Side-chain changes in a nanobody designed against a PepSY domain protein

The target was a PepSY domain-containing protein from unclassified Chloroflexota: MNRDEAIACLHQYLDDLEAVGYTALTRRVGEDQAFEMRSEIGMVYQLEVSILWDGKPGGAIRIIGSIDDGGLSAFLPLTDSRLVEPC

The starting binder was a 125-residue nanobody: EVQLLESGGGLVQPGGSLRLSCAASGRTSSINAMGWFRQAPGKGREFVATIRWSSGITYYGDSVKGRFTISRDNSKNTAYLQMNSLRAEDTAVYYCAAITGEPRFPLWDEYYDYWGQGTQVTVSS

This is the structural model for those sequences.
């Protein structure tokens, strides 16, 4: 897997989600979404994102993302997370 | 303002193909992304595919990846969704949608500013 491109894609996606803001994210807690992204040059990535309470409902929200290219990395995807505190 | 005109829906047998089109008019220079969502009877709206207008980066929902391809023709301000290997589960009203202005999260329908009227796709033997 092209690790540098994959990390950049994952980080951009998590940043975009974090920027959505706490109130909008509360409406999506419990959602898992899987999707495919294809870069301009044709690299294909599989992304999964989960939005969870980081503890009790009404507290902080944790966004967990993973990315892989469908090969061996699908068993050990790159992962990262964001923590979104209540306003 | 942006107006989206959809075409290409219809009735097709399982395993068949259809091509949807979405032509944008109005302030088309503000378009950041264009894509499709779909809604089957009794279900919520589901993300299908989106293309970022400047970069050409594409996103596909897990249920359609490998079967659907989104593309664009910038000179016509038109996006296309090529739907191959269609299944009964693909039966839905397909809605073209656009994100304008600032880049926003493309997989959630609440960030699409403009919507077409929808076109019916029916996959039935």
């Amino acid at each position: 897997m092209n690790r540098d491109e994959a990390i950049a894609c994952l980080h951009q996606y998590l940043d975009d989600l974090e920027a959505v803001g706490y109130t909008a994210l509360t409406r999506r807690v419990g959602e898992d979404q899987a999707f495919e992204m294809r870069s301009e040059i044709g690299m294909v990535y599989q992304l999964e994102v989960s939005i969870l309470w980081d503890g009790k409902p009404g507290g902080a929200i944790r966004i967990i993302g993973s990315i892989d290219d469908g090969g061996l990395s699908a068993f050990l995807p790159l992962t990262d997370s964001r923590l979104v505190e209540p306003c | 303002e942006v107006q989206l005109l959809e075409s290409g829906g219809g009735l097709v047998q399982p395993g068949g193909s259809l091509r949807l089109s979405c032509a944008a008019s109005g302030r088309t220079s503000s378009i950041n992304a264009m894509g499709w969502f779909r809604q089957a009877p009794g279900k919520g709206r589901e993300f299908v595919a989106t293309i970022r207008w400047s970069s050409g980066i594409t996103y596909y929902g897990d249920s359609v990846k490998g079967r659907f391809t989104i593309s664009r023709d910038n000179s016509k301000n038109t996006a296309y969704l090529q739907m191959n290997s269609l299944r009964a589960e693909d039966t839905a009203v397909y809605y073209c949608a656009a994100i304008t202005g600032e880049p926003r999260f493309p997989l959630w329908d609440e960030y699409y500013d403009y919507w077409g009227q929808g076109t019916q796709v029916t996959v039935s033997s």

The site spanned target helices and neighbouring strands. With residues numbered sequentially along each chain, binder Thr58 and Tyr60 formed backbone hydrogen bonds with target Arg38 and Glu36. The binder's third complementarity-determining loop, CDR3, laid hydrophobic side chains against target Leu17, Val20 and Phe35 and acidic ones against target Arg27 and Arg28.

All structures and outcomes here were computed, and none was confirmed by experiment. Each variant was made from the running best, initially the starting design.

1. Ser55Lys+Phe105Leu+Leu107Asp changed a serine that grazed target Glu40, a phenylalanine against target Tyr13 and Leu17, and a leucine against target Gln33 and Phe35. The set was predicted to underperform the running best by a wide margin. No reliable pose emerged. Placing a carboxylate beside an aromatic ring may have been costly, though the three changes could not be separated.

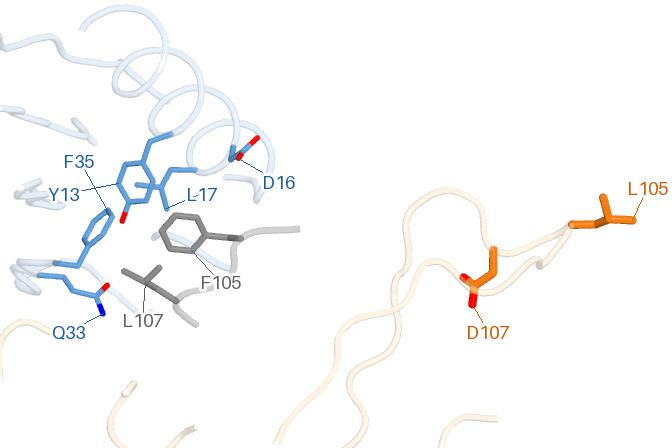
Phe105Leu+Leu107Asp is laid onto the earlier design's pose near target Tyr13, Leu17 and Phe35, with old side chains gray, new ones orange and target residues blue. Throughout, dashed lines are the polar contacts of just the one model drawn; the text counts only contacts that most of the models share.

2. Glu110Met+Tyr111Arg replaced two CDR3 residues: the glutamate formed salt bridges with target Arg27 and Arg28, and the tyrosine rested on target Val20. Predicted affinity was far lower, and the binder could not be placed with confidence. Removing a negative charge and adding a positive one plausibly suited this arginine-bearing surface poorly.

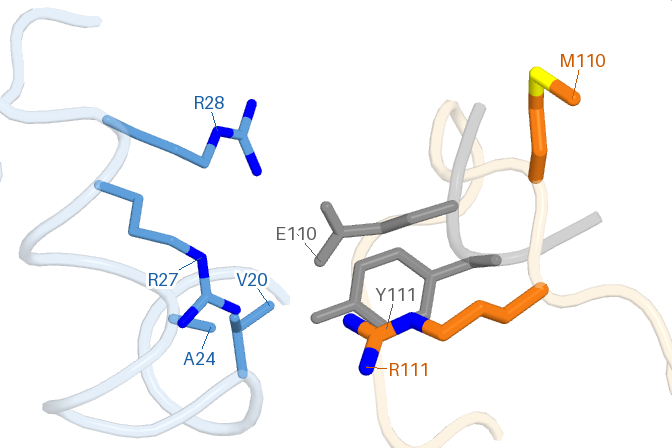
Glu110Met+Tyr111Arg is shown with target Val20, Ala24, Arg27 and Arg28.

3. Glu110Met+Tyr111Ile altered the same salt-bridging glutamate and the same tyrosine over target Val20. By the model's reckoning, this was a much weaker binder, again without a dependable pose. An uncharged side chain at binder position 111 brought no rescue, casting suspicion on the shared loss of glutamate without proving it responsible.

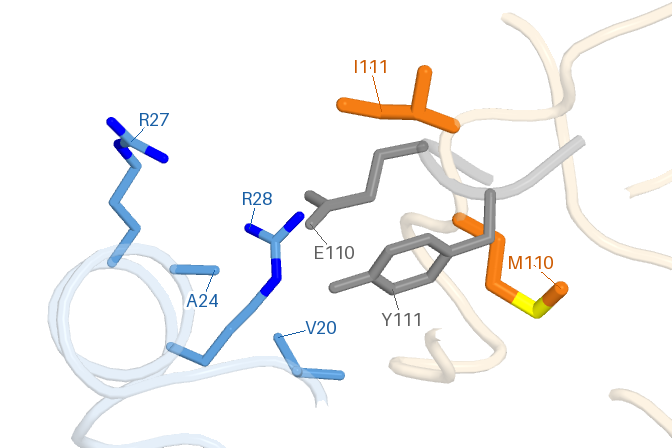
Glu110Met+Tyr111Ile is shown with target Val20, Ala24, Arg27 and Arg28.

4. Phe105Arg+Leu107Glu put charges where the binder had touched target Tyr13, Leu17, Gln33 and Phe35. Introducing them brought a steep decline in predicted binding and left the pose uncertain. Charged groups are expensive to strip of water, and this largely nonpolar patch probably offered little in return.

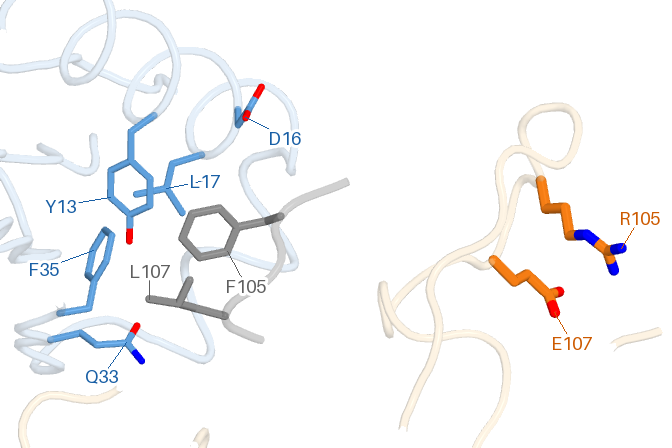
Phe105Arg+Leu107Glu is laid onto the earlier design's pose beside target Tyr13, Leu17, Gln33 and Phe35.

5. Leu107Phe+Trp108Phe changed the leucine beside target Gln33 and Phe35 and a tryptophan nestled among target Leu17, Val20, Leu25, Arg28 and Ile51. The pair underperformed the running best in the prediction. Binder Phe107 touched only target Phe35, while binder Phe108 reached neither Leu25 nor Ile51 of the target. Thinner packing across the two positions may have explained the decline.

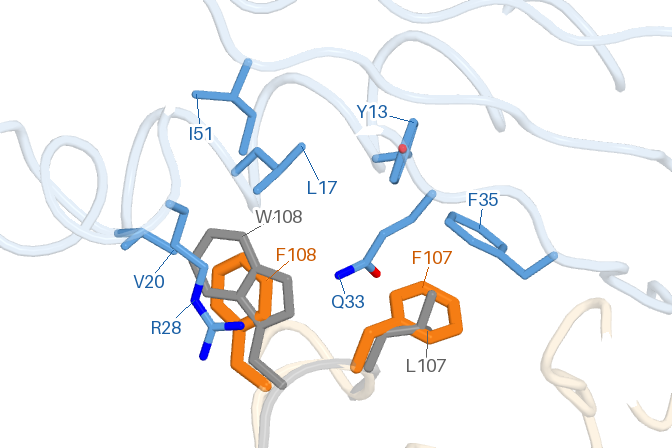
Leu107Phe+Trp108Phe is shown among target Leu17, Val20, Arg28, Gln33, Phe35 and Ile51.

6. Pro103Tyr+Tyr111Leu replaced a CDR3 proline with no lasting target contact and the tyrosine on target Val20. Predicted affinity was far higher, and both changes were carried forward in a new running best. Binder Tyr103 brushed target Asp16, Leu111 kept the contact with target Val20, and Phe105 gained one with target Phe35. These modest differences hardly explained so large a gain. Removing proline's backbone constraint, fitting a smaller side chain against the valine, or both may have let the loop settle better.

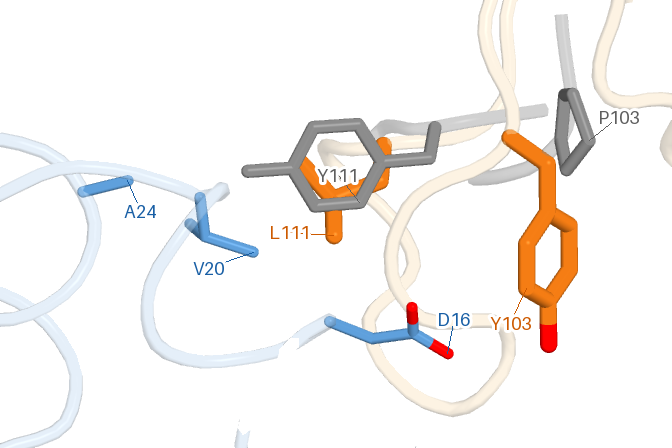
Pro103Tyr+Tyr111Leu is shown with target Asp16, Val20 and Ala24.

7. Ser54Gly+Trp108Phe changed a CDR2 serine without a steady target partner and the nestled tryptophan, which now also hydrogen-bonded to target Gln33. The model rated this about as good a binder as the running best, and it was not adopted. Binder Phe108 touched only target Leu17 and Arg28, while binder Tyr103 settled against target Asp16. Tryptophan thus appeared replaceable here, perhaps because packing elsewhere compensated.

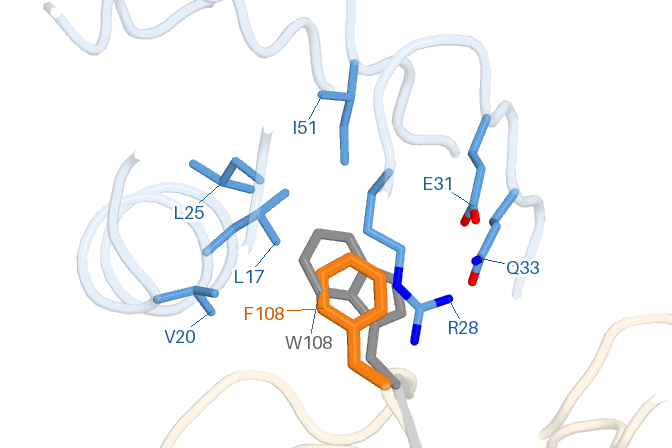
Trp108Phe is shown among target Leu17, Val20, Leu25, Arg28, Gln33 and Ile51.

8. Thr58Tyr+Arg104Asn+Trp108Gln altered the threonine whose backbone paired with target Arg38, a CDR3 arginine lying on target Ala19 and Val20, and the tryptophan in the hollow around target Leu17. The result was a sharp fall in predicted binding, with no trustworthy pose. A polar glutamine was probably a poor filling for that hollow, although either companion change could have contributed.

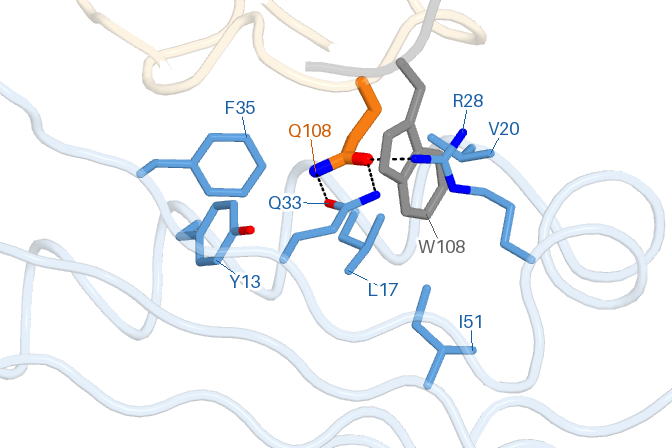
Trp108Gln is shown among target Leu17, Val20, Arg28, Phe35 and Ile51.

9. Tyr59Arg+Trp108Tyr replaced a CDR2 tyrosine against target Phe35 and Met37, along with the tryptophan that reached target Leu17 and Ile51. This set was predicted to fall far short of the running best, and its placement was unresolved. Both changes brought charged or polar groups toward nonpolar surfaces, so either could have been at fault.

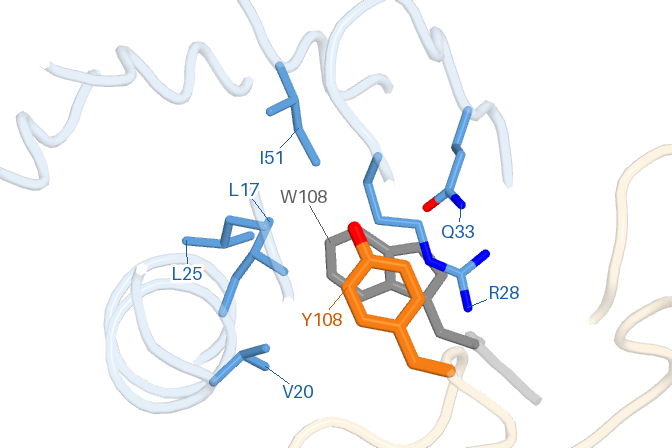
Trp108Tyr is shown among target Leu17, Val20, Leu25, Arg28, Gln33 and Ile51.

10. Ser55Gly+Asp109Thr+Leu111Phe changed the serine grazing target Glu40, a CDR3 aspartate salt-bridged to target Arg28, and the leucine on target Val20. Computed affinity was lower. The glycine and phenylalanine kept their predecessors' contacts, but the threonine only skimmed the target arginine. The missing salt bridge was the most visible explanation, though it was not tested alone.

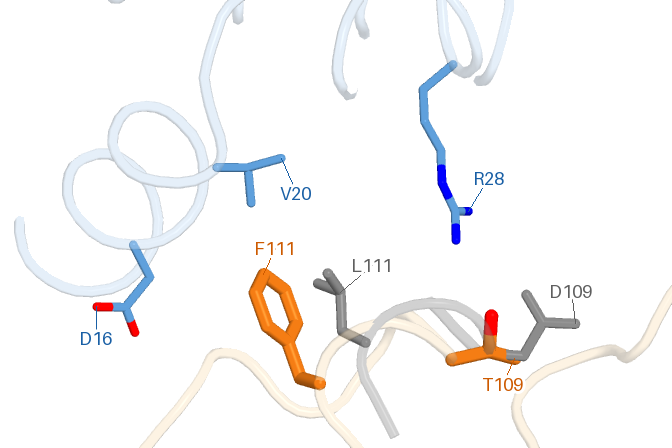
Asp109Thr+Leu111Phe is shown with target Asp16, Val20 and Arg28.

11. Ile57Phe+Arg104Lys+Leu111Lys replaced a CDR2 isoleucine against target Met37, Ser39 and Glu40, the arginine on target Ala19 and Val20, and the leucine sharing that valine. The model judged this a far weaker binder and found no convincing pose. The phenylalanine may have crowded the target strand, or binder Lys111 may have covered a nonpolar spot poorly.

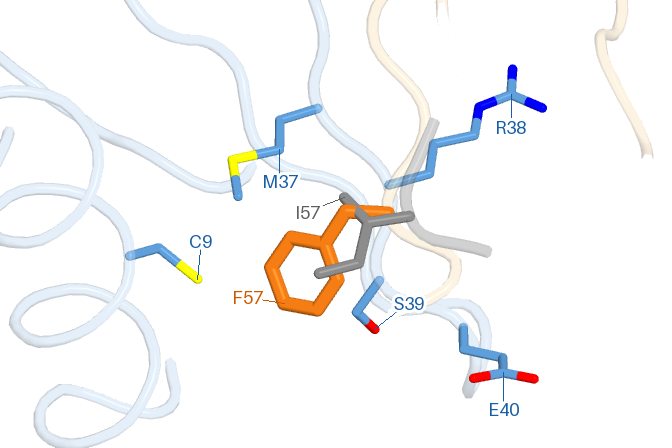
Ile57Phe is shown with target Cys9, Met37, Arg38, Ser39 and Glu40.

12. Ser54Gly+Ile99Lys+Trp108Phe changed two residues lacking steady target contacts, plus the tryptophan in the hollow around target Leu17. Introducing them produced a decline in predicted binding. Binder Phe108 touched target Leu17, Val20 and Arg28, while the glycine and lysine found no stable partner. Only Ile99Lys distinguished this from variant 7, which pointed to the lysine, perhaps acting indirectly through the shape or charge of CDR3.

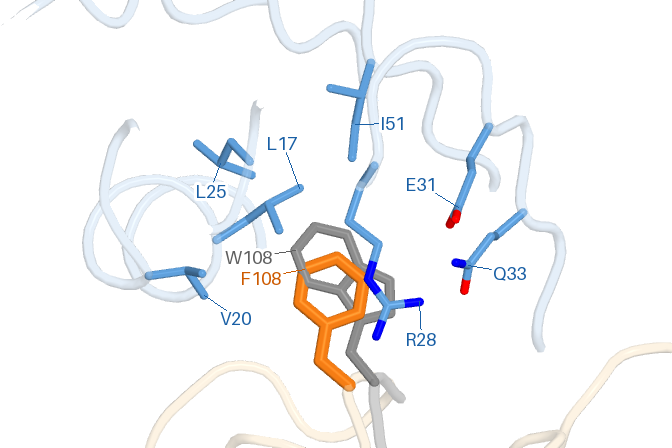
Trp108Phe is shown with target Leu17, Val20, Leu25, Arg28, Gln33 and Ile51.

13. Phe105Trp+Glu110Gln enlarged the ring lying against target Leu17 and Phe35 and neutralized the glutamate paired with target Arg28. In the prediction, the pair greatly underperformed the running best and yielded no reliable pose. Although both changes looked conservative, extra bulk or lost charge attraction could have unsettled the loop.

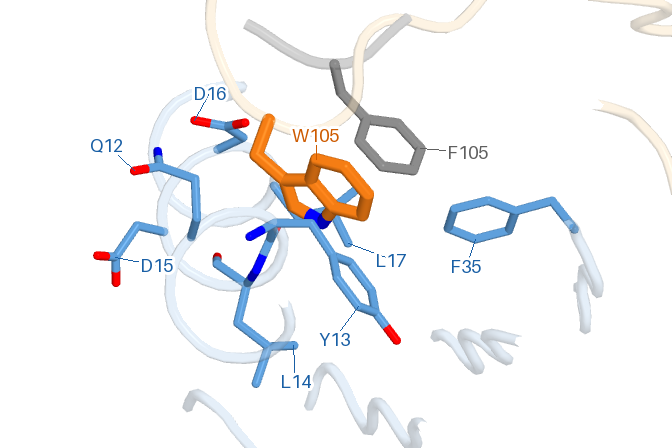
Phe105Trp is laid onto the earlier design's pose near target Tyr13, Asp16, Leu17 and Phe35.

14. Trp108Leu+Glu110Trp exchanged the tryptophan in the target's hollow and the glutamate bridging to target Arg28. Predicted affinity was much lower. Binder Leu108 reached only target Leu17, and binder Trp110 lay across target Val20, Ala24 and Arg28. Binder Ile57 and Leu107 also lost touch with target Ser39 and Gln33, respectively. The new packing apparently could not repay an underfilled hollow and a lost salt bridge.

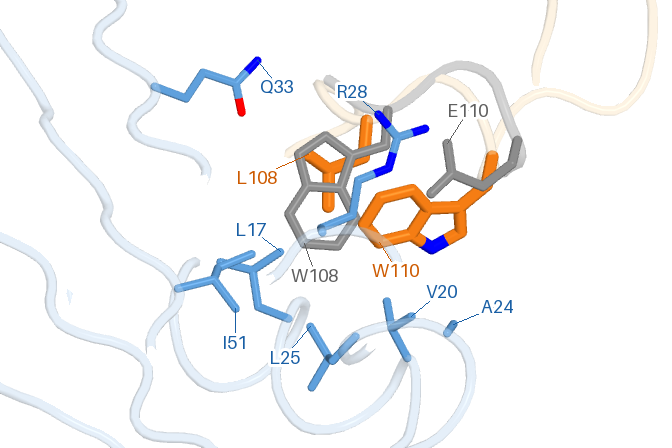
Trp108Leu+Glu110Trp is shown among target Leu17, Val20, Ala24, Arg28 and Ile51.

15. Thr58Gln+Leu107His changed the threonine backbone-bonded to target Arg38 and the leucine against target Gln33 and Phe35. By the model's estimate, this was a much weaker binder. The glutamine kept the backbone bond and added packing on the arginine, while the histidine retained only target Phe35. Contacts shifted elsewhere too: binder Arg52 gained a salt bridge to target Asp16, and binder Trp108 lost its hydrogen bond to target Gln33. Such mixed shifts did not clearly explain the drop.

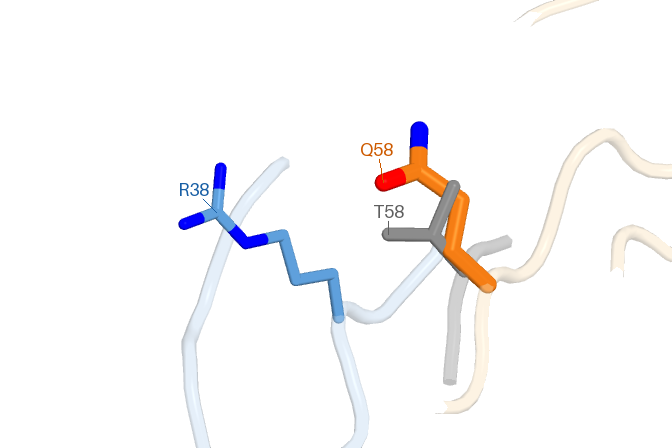
Thr58Gln is shown beside target Arg38.

16. Ser55Pro+Tyr59Arg+Phe105Arg replaced the serine near target Glu40 and two aromatic residues that together covered target Leu17, Phe35 and Met37. What followed was a large loss of predicted binding, with no dependable placement. Two arginines probably suited this hydrophobic surface badly, and proline may also have strained CDR2.

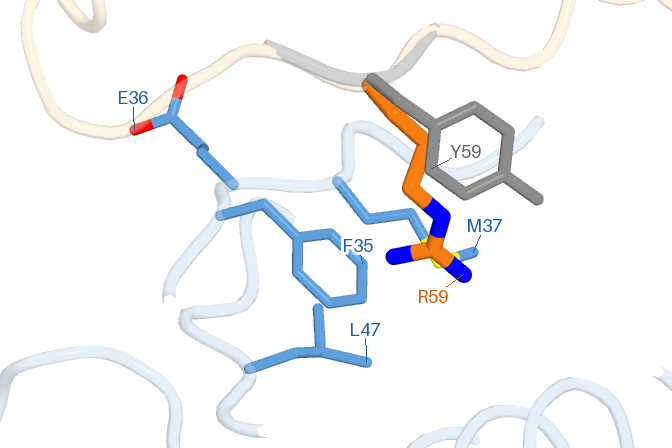
Tyr59Arg is laid onto the earlier design's pose beside target Phe35, Glu36, Met37 and Leu47.

17. Ile57Thr+Glu102Asn+Trp108Phe changed the isoleucine on target Met37, Ser39 and Glu40, a CDR3 glutamate without steady target contact, and the tryptophan in the hollow. The set was predicted to outperform the running best, and all three changes were carried forward. The threonine touched only target Met37, and the asparagine had no regular partner. The phenylalanine met target Leu17, Val20, Arg28, Phe35, Val49 and Ile51. Target Asp16 gained packing from binder Tyr103 and a backbone hydrogen bond from binder Arg104. Target Phe35 traded binder Tyr59 and Phe105 for binder Phe47, and Phe105 also left target Leu17. The interface seemed to have reseated, probably with help from the companion changes, since earlier variants containing Trp108Phe had brought no gain.

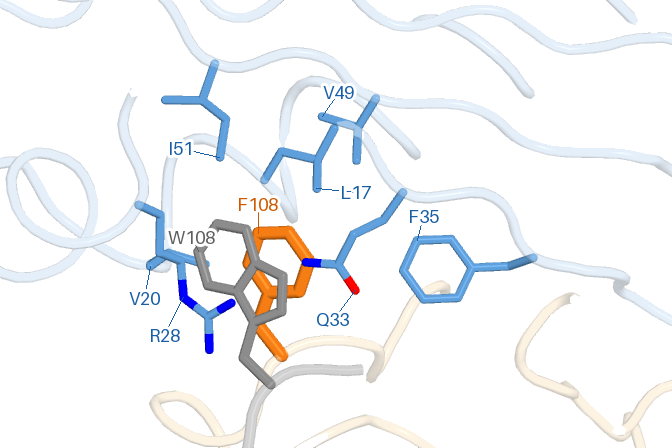
Trp108Phe is shown among target Leu17, Val20, Arg28, Phe35, Val49 and Ile51.

18. Thr57Ile+Tyr103Phe+Leu111Gln altered the threonine on target Met37, the tyrosine on target Asp16 and Ala19, and the leucine on target Ala19 and Val20. Modelled affinity was far lower. The isoleucine regained its former contacts, but neither of the other new residues reached target Ala19, and binder Arg104 lost its backbone bond to target Asp16. A looser hold on the target helix was a plausible cause.

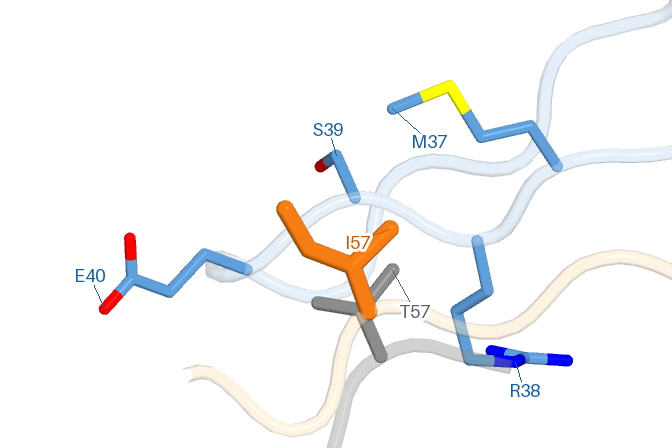
Thr57Ile is shown with target Met37, Arg38, Ser39 and Glu40.

19. Phe105Tyr+Leu107Val changed a phenylalanine now surrounded by target Cys9, Gln12, Tyr13, Asp16, Met37 and Leu47, and a leucine against target Tyr13 and Phe35. The model reckoned this a far weaker binder. The tyrosine hydrogen-bonded to the backbone of target Cys9, and the valine's backbone bonded to target Gln33, but binder Phe108 lost target Arg28, Phe35 and Val49 while gaining Tyr13. The added hydrogen bonds apparently did not make up for disturbed packing.

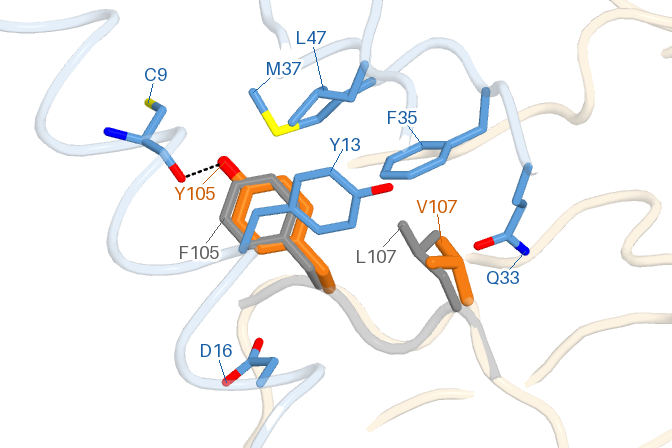
Phe105Tyr+Leu107Val is shown among target Cys9, Tyr13, Gln33, Phe35, Met37 and Leu47.

The overall best was variant 17, which carried Ile57Thr+Glu102Asn+Pro103Tyr+Trp108Phe+Tyr111Leu. It had a confidently modelled interface and was predicted to bind far better than the start.

Its sequence was: EVQLLESGGGLVQPGGSLRLSCAASGRTSSINAMGWFRQAPGKGREFVATIRWSSGTTYYGDSVKGRFTISRDNSKNTAYLQMNSLRAEDTAVYYCAAITGNYRFPLFDELYDYWGQGTQVTVSS

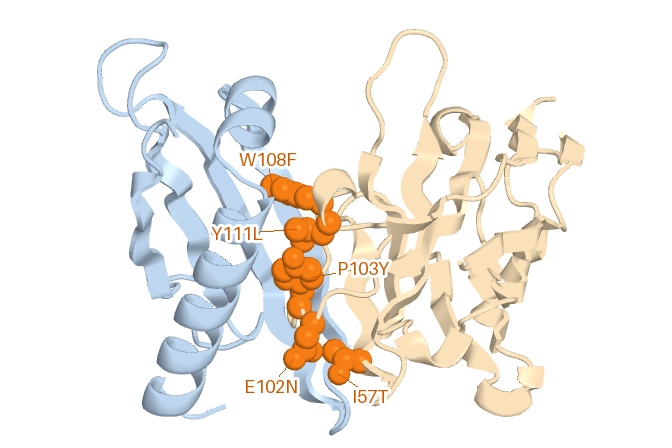
The whole final complex is shown with the target pale blue, the binder pale orange and the side chains that differ from the start as orange spheres.

For this target, the predictions favored a binder that paired with a strand and fitted a hydrophobic loop beside it. Binder Thr58, Tyr60 and Asp62 supplied backbone hydrogen bonds to target Arg38, Glu36 and Ala34, while binder Thr57 and Tyr59 covered target Met37. Binder Phe105, Leu107 and Phe108 formed the nonpolar core. Every variant altering position 105 or 107 fared worse, whereas position 108 accommodated tryptophan or phenylalanine, depending on the accompanying changes.

Around that core, the predictions favored acidic residues at binder positions 109 and 110, facing target Arg28, and tyrosine at 103 together with leucine at 111, lying along target Asp16, Ala19 and Val20. They disfavored variants that removed those acids, put charges at binder positions 59, 105, 107 or 111, placed lysine at 99, or used leucine, glutamine or tyrosine at 108. Because the changes came in groups, most of these preferences remained inferences about combinations. New hydrogen bonds or salt bridges did not ensure a better prediction, and the favored designs kept both their nonpolar core and their acidic pair.